Client: The surface this minibinder covers is a patch of helices and adjoining loops on the target, the C-terminal region of a transcriptional regulatory protein from Actinomycetota.

Target sequence: MQHVGPLAIDRRTRQVHLAGDAVALTPKEFDLLAYLPTDAGAVYSRQQILDEVWDPHFFGPTKTLDAHIAALRRKLGDTAWIATVRGVGFRLVDPTAETPTSPAADRPGAVPR

Starting binder: SNYDYYNDGYFMLEGAEVLAKDKELSELLKEEEENGMPIELTPFIDEEEKALGLMITVPEIVKEKVKEKLKKYAKENGLKFIELQ

The predicted pose of the binder on its target:
């Protein structure tokens, strides 16, 4: 089972959970989502994704990949999960990753030092 | 299996106001849904071409029937029909 923050991808069972909740994906959506984190943080070109998820000789409509990406983004509940790198491709990122911050007690105005 | 993924239907309707037709399309396609096999509608925005679309994901068993309904709907509503993979 692979984890990308709260996202859990089980390639054996083809199940996906987000923060413990099952995410219902079509078979193509699963294959697409499971491919993106093959190398964590990597950007995969449209052609790499089409070759691996569809077919090395894919000549279908140009919108095919983008439409499936849109479906994934919607089902993950945050479009930031799948980042578009213009002119390069797509990357799976954890948009819920917590930035190290001071406790609320350290906030200016509310709780001075 | 991979063969099963290849046989599902992925269709796109494109046009102005197509996203407002979500409920009408869901109702049109509701009779084609069978036990355990939902038809899914997904909003799609092509930012480069500034086009609005609605992707319809269809189980193989009803794929051809839904395809014909969508082609007719597109014609009647001035929408572009696209068959995806």
């Amino acid at each position: 089972m692979q984890h990308v923050g709260p996202l859990a991808i089980d390639r054996r069972t083809r199940q996906v959970h987000l923060a413990g909740d099952a995410v219902a994906l079509t078979p193509k959506e699963f294959d697409l989502l499971a491919y993106l984190p093959t190398d964590a943080g990597a950007v995969y070109s449209r052609q790499q994704i089409l070759d691996e998820v569809w077919d090395p000789h894919f000549f279908g409509p140009t919108k095919t990949l983008d439409a499936h990406i849109a479906a994934l983004r919607r089902k993950l509940g945050d479009t930031a999960w799948i980042a578009t790198v213009r002119g390069v491709g797509f990357r799976l990122v954890d948009p819920t990753a917590e930035t190290p911050t001071s406790p609320a007690a350290d906030r200016p105005g509310a709780v001075p030092r | 299996s991979n063969y099963d993924y290849y046989n599902d239907g992925y269709f796109m309707l494109e046009g102005a106001e197509v996203l407002a037709k979500d409920k009408e399309l869901s109702e049109l396609l509701k009779e084609e849904e069978e036990n355990g096999m939902p038809i899914e509608l997904t909003p799609f925005i092509d930012e480069e071409e500034k086009a609005l679309g609605l992707m319809i994901t269809v189980p193989e068993i009803v794929k051809e029937k839904v395809k014909e309904k969508l082609k007719k709907y597109a014609k009647e509503n001035g929408l572009k029909f696209i068959e995806l993979q």

How do the two meet?

Consultant: All structures and binding effects here are computed, not measured. The binder's strands place Tyr10, Thr42, Phe44 and Met55 against the target helix bearing Ala67, His68 and Ala71, while acidic binder residues pair with target Lys63 and Lys75. Each trial is compared with the parent, the best design so far.

Client: What comes of tryptophan in place of Tyr10, with glutamine in place of Pro43?

Consultant: Computed binding goes down sharply. In the parent, Tyr10 rests against target His68 and Pro43 against target Arg74. The variant cannot be placed reliably, and neither substitution can be blamed alone.

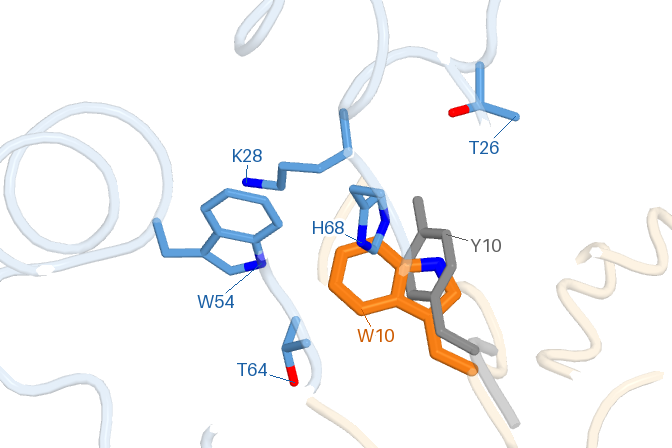
Tryptophan in place of Tyr10, near target Thr26, Lys28 and His68, with the old side chain gray, the new one orange and target residues blue. The close-ups each come from a single predicted structure, whose polar contacts are dashed; the text counts only contacts that most of the models share.

Client: And serine in place of Asp4?

Consultant: That is predicted to be neutral. Neither side chain makes a lasting target contact from this loop, and the parent stays.

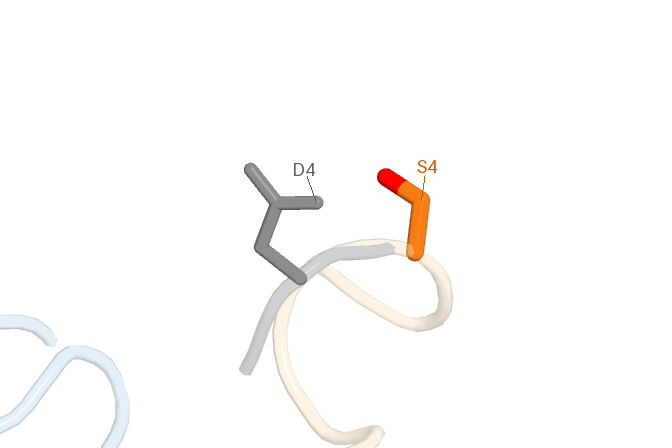
Serine in place of Asp4, with the old binder laid onto the new pose and no target residue close enough to draw.

Client: How about glutamine in place of Glu14, plus tyrosine in place of Phe44?

Consultant: The pair underperforms in silico. Glu14 forms a salt bridge with target Lys63, and Phe44 lies against target Lys63, Asp66 and Ala67. Losing the charge or adding a hydroxyl could be costly, but the new arrangement is too uncertain to tell.

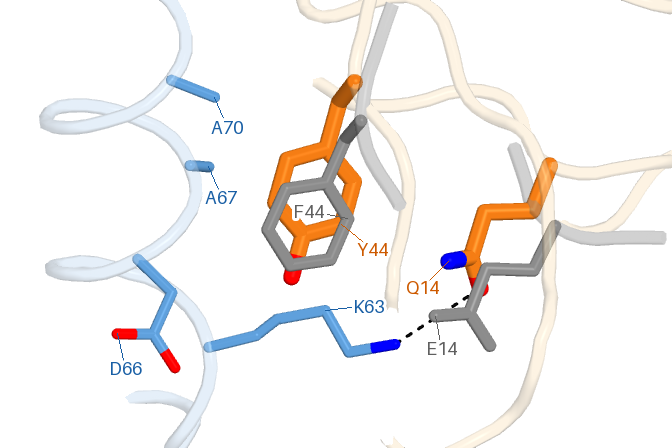
Glutamine in place of Glu14 and tyrosine in place of Phe44, near target Lys63, Asp66, Ala67 and Ala70.

Client: What does isoleucine in place of Tyr10 do?

Consultant: It is predicted to be strongly deleterious, and no dependable pose emerges. A short, branched side chain probably cannot reproduce the tyrosine ring's fit against target His68.

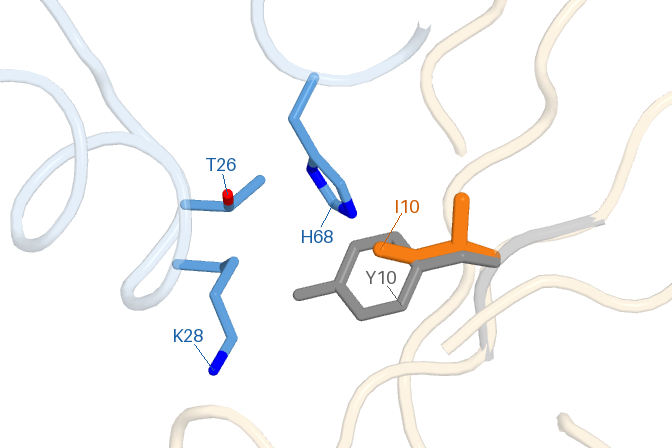
Isoleucine in place of Tyr10, laid onto the parent's pose beside target Thr26, Lys28 and His68.

Client: What about tyrosine in place of Phe44 together with tryptophan in place of Glu83?

Consultant: The modelled interface deteriorates. Glu83 only grazes target Pro61 in the parent, and the new contacts are unclear. Both trials with tyrosine at 44 fall behind, which casts suspicion on its hydroxyl, though neither isolates it.

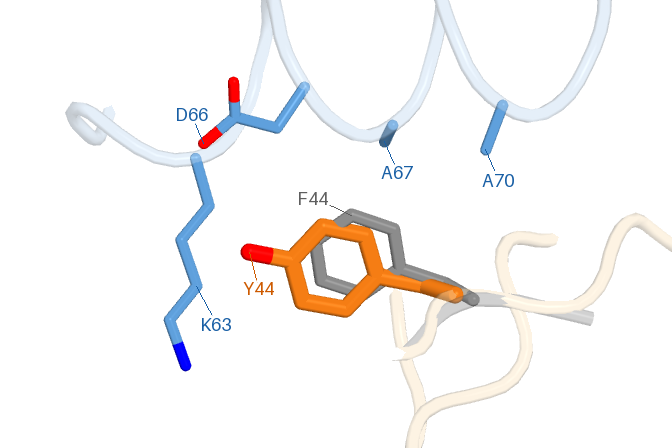
Tyrosine in place of Phe44, near target Lys63, Asp66, Ala67 and Ala70.

Client: And tyrosine in place of Glu14, with tryptophan in place of Asp46?

Consultant: This variant underperforms badly in silico. Both acids form salt bridges with target Lys63, which neutral aromatics cannot replace. That loss or the added bulk may be responsible, but the binder's position is unresolved.

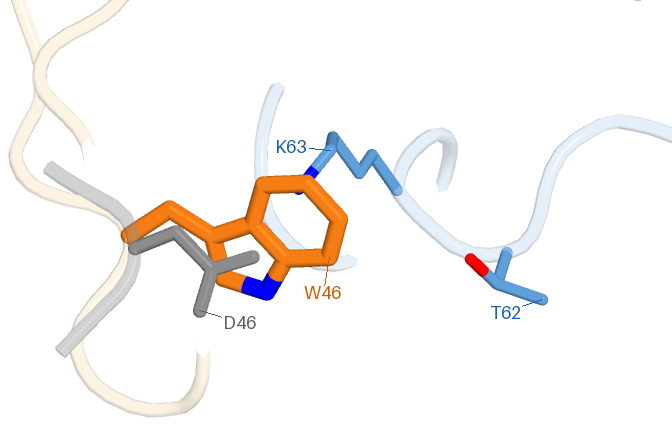
Tryptophan in place of Asp46, laid onto the parent's pose beside target Thr62 and Lys63.

Client: How does serine in place of Phe44 fare?

Consultant: Computed binding goes down, leaving no trustworthy pose. Small, polar serine presumably fails to cover the target surface around Asp66 and Ala67 as the ring does.

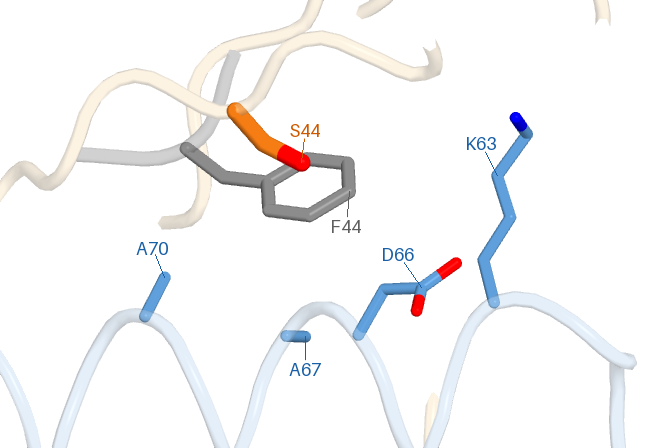
Serine in place of Phe44, near target Lys63, Asp66, Ala67 and Ala70.

Client: And lysine in place of Leu84?

Consultant: It is predicted to be deleterious. Leucine makes a nonpolar contact with target Pro61. The lysine's placement is uncertain, but a positive charge may suit this spot poorly, with target Lys63 nearby.

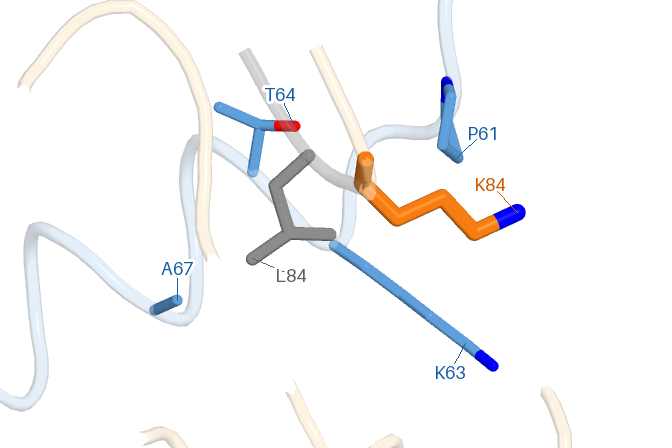
Lysine in place of Leu84, near target Pro61, Lys63 and Thr64.

Client: What about alanine in place of Met12?

Consultant: The modelled interface improves, and this becomes the parent. Methionine only brushes target Ala67, and alanine has no consistent contact. Elsewhere, binder Asp46 gains packing against target Lys63, binder Met55 reaches target His68, and binder Glu48 hydrogen-bonds to target Thr62. Binder Glu14 and Phe44 lose their packing with target Lys63, as does binder Ile82 with target Pro61. The smaller side chain may let the binder settle differently.

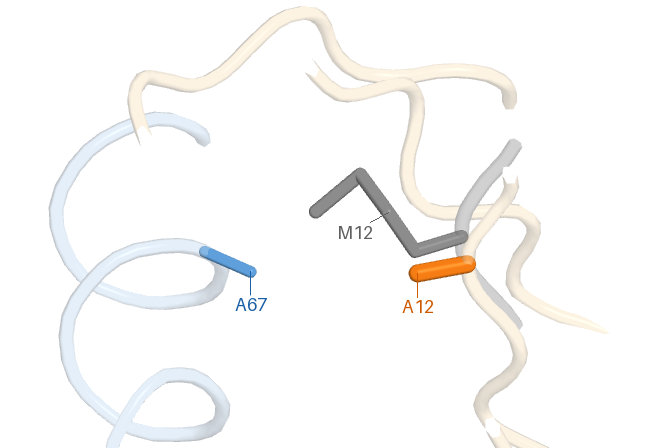
Alanine in place of Met12, near target Ala67.

Client: What does arginine in place of Asn2 do?

Consultant: Computed binding hardly moves, so the parent stays. Neither residue engages the target steadily. The hydrogen bond from binder Glu48 to target Thr62 disappears at no evident cost.

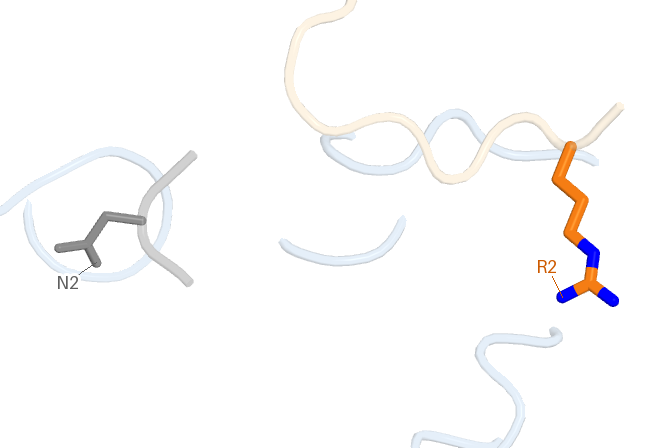
Arginine in place of Asn2, with the old binder laid onto the new pose and no target residue within drawing range.

Client: How about serine in place of Asp4, combined with phenylalanine in place of Ile82?

Consultant: The combination outperforms the parent in silico, and both substitutions carry forward. Position 4 still has no regular partner, while Phe82 lies against target Lys63, as isoleucine does in the parent. Binder Lys80 no longer sits near that like charge, and binder Gln85 loses a backbone hydrogen bond to target Thr64. Serine's earlier neutrality points toward the broader ring as the cause, but phenylalanine is not tested alone.

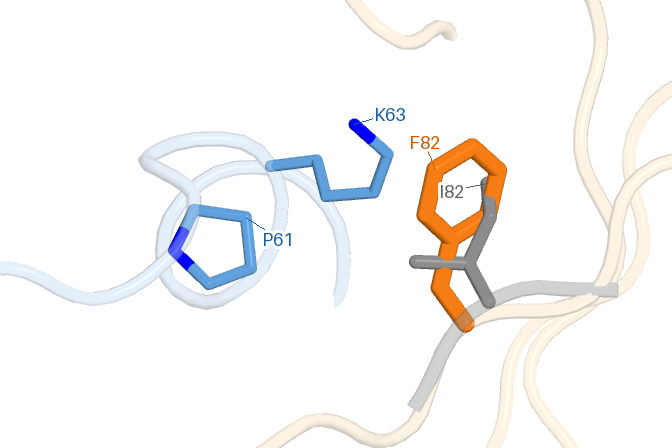
Phenylalanine in place of Ile82, near target Pro61 and Lys63.

Client: And tyrosine in place of Leu52, with asparagine in place of Gln85?

Consultant: The modelled interface deteriorates severely. Position 52 has no stable target contact either way. Asn85 still touches target Phe58 but lacks the backbone hydrogen bonds that Gln85 makes with target Trp54 and His68.

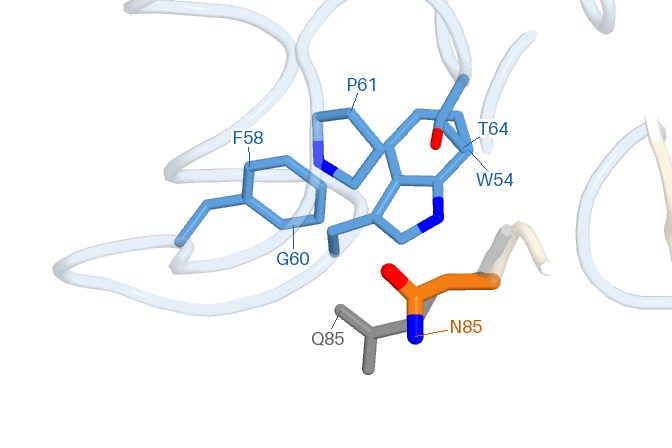
Asparagine in place of Gln85, near target Trp54, Phe58 and Thr64.

Client: What about asparagine in place of Gln85 alone?

Consultant: Computed binding goes down, though less steeply. The contacts with target Trp54 and Phe58 survive, while the bond to target His68 is lost, perhaps because the shorter side chain shifts the terminus. Tyr52 therefore seems to add harm in the paired trial, for reasons its own contacts do not reveal.

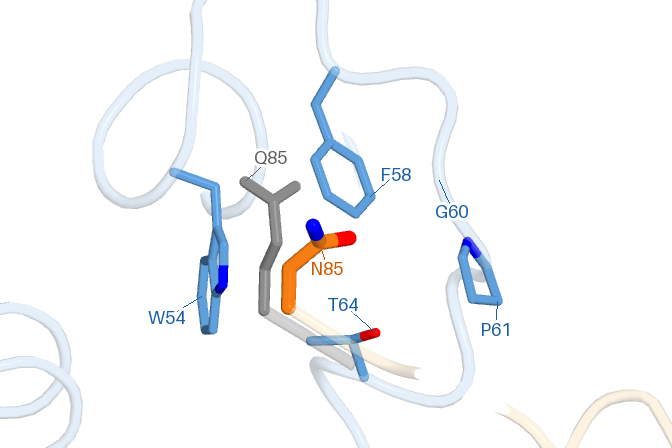
Asparagine in place of Gln85, with target Trp54, Phe58, Gly60, Pro61 and Thr64.

Client: And glutamate in place of Asn2?

Consultant: It is predicted to be neutral and is not kept. Asparagine's faint contact with target Arg14 vanishes, and glutamate finds no steady replacement.

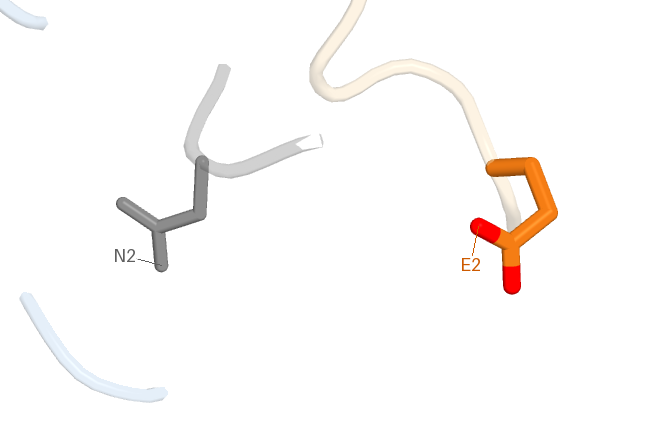
Glutamate in place of Asn2, with the old binder laid onto the new pose and no target residue near enough to show.

Client: How does leucine in place of Glu49 fare?

Consultant: It underperforms by a wide margin in silico, with no reliable pose. Glu49 only skims target Lys63 in this parent, so direct contact does not explain the size of the drop. It forms a salt bridge there in the starting design, and its charge may still matter at a distance.

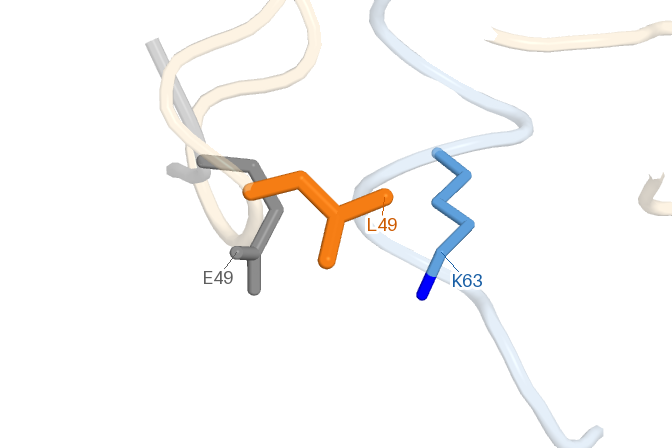
Leucine in place of Glu49, near target Lys63.

Client: What comes of phenylalanine in place of Asp8?

Consultant: Computed binding goes up greatly, making this the parent. Aspartate scarcely reaches target Thr26 and Pro27, whereas phenylalanine nestles against both. Binder Tyr3 also comes to rest on target Ala24, Leu25 and Thr26. An aromatic face probably suits the proline ring and threonine methyl better than a carboxylate does.

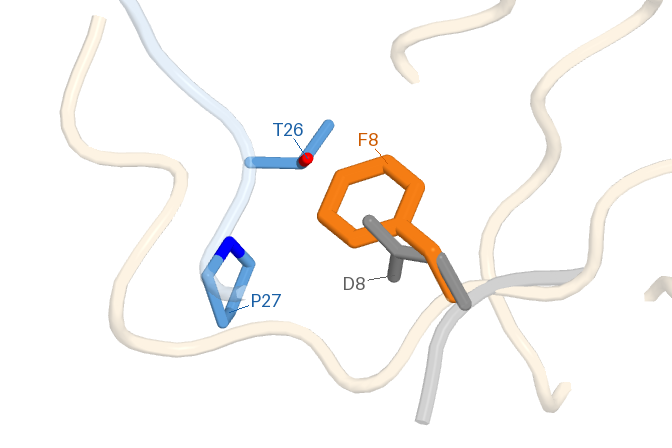
Phenylalanine in place of Asp8, near target Thr26 and Pro27.

Client: Which design is best overall?

Consultant: The one carrying Ser4, Phe8, Ala12 and Phe82. It far outperforms the start in silico, and its interface is predicted with confidence.

Final binder: SNYSYYNFGYFALEGAEVLAKDKELSELLKEEEENGMPIELTPFIDEEEKALGLMITVPEIVKEKVKEKLKKYAKENGLKFFELQ

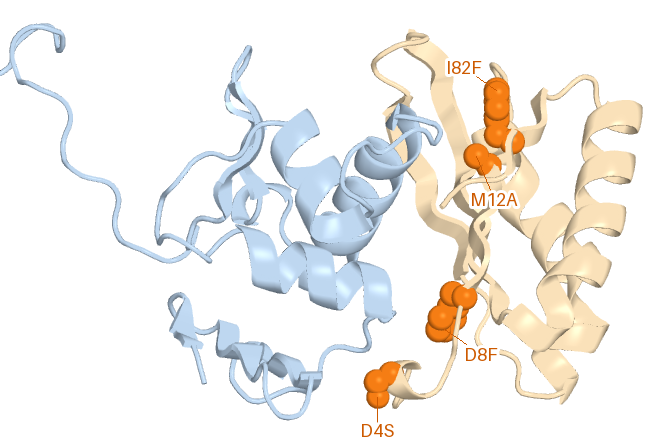
The whole final complex, with the target pale blue, the binder pale orange and side chains that differ from the start as orange spheres.

Client: So what does this target want from a binder?

Consultant: The predictions favor aromatic rings at particular binder positions: Phe8 against target Thr26 and Pro27, Tyr10 against target Lys28 and His68 with a hydrogen bond to Thr26, Phe44 over target Asp66 and Ala67, and probably Phe82 along target Lys63. They also favor small alanine at binder position 12, nonpolar leucine at 84 and glutamine at 85, beside target Trp54 and Phe58. Binder acids around target Lys63 look worth keeping, most clearly Glu49, since Glu14 and Asp46 change only in paired trials. Binder positions 2 and 4 tolerate the substitutions tried.

The predictions argue against trading the rings at 10 and 44 for smaller side chains, swapping those acids for hydrophobic residues, putting lysine at 84 or shortening Gln85. Even exchanging one aromatic for another at 10 or 44 calls for caution, although that evidence comes only from paired substitutions.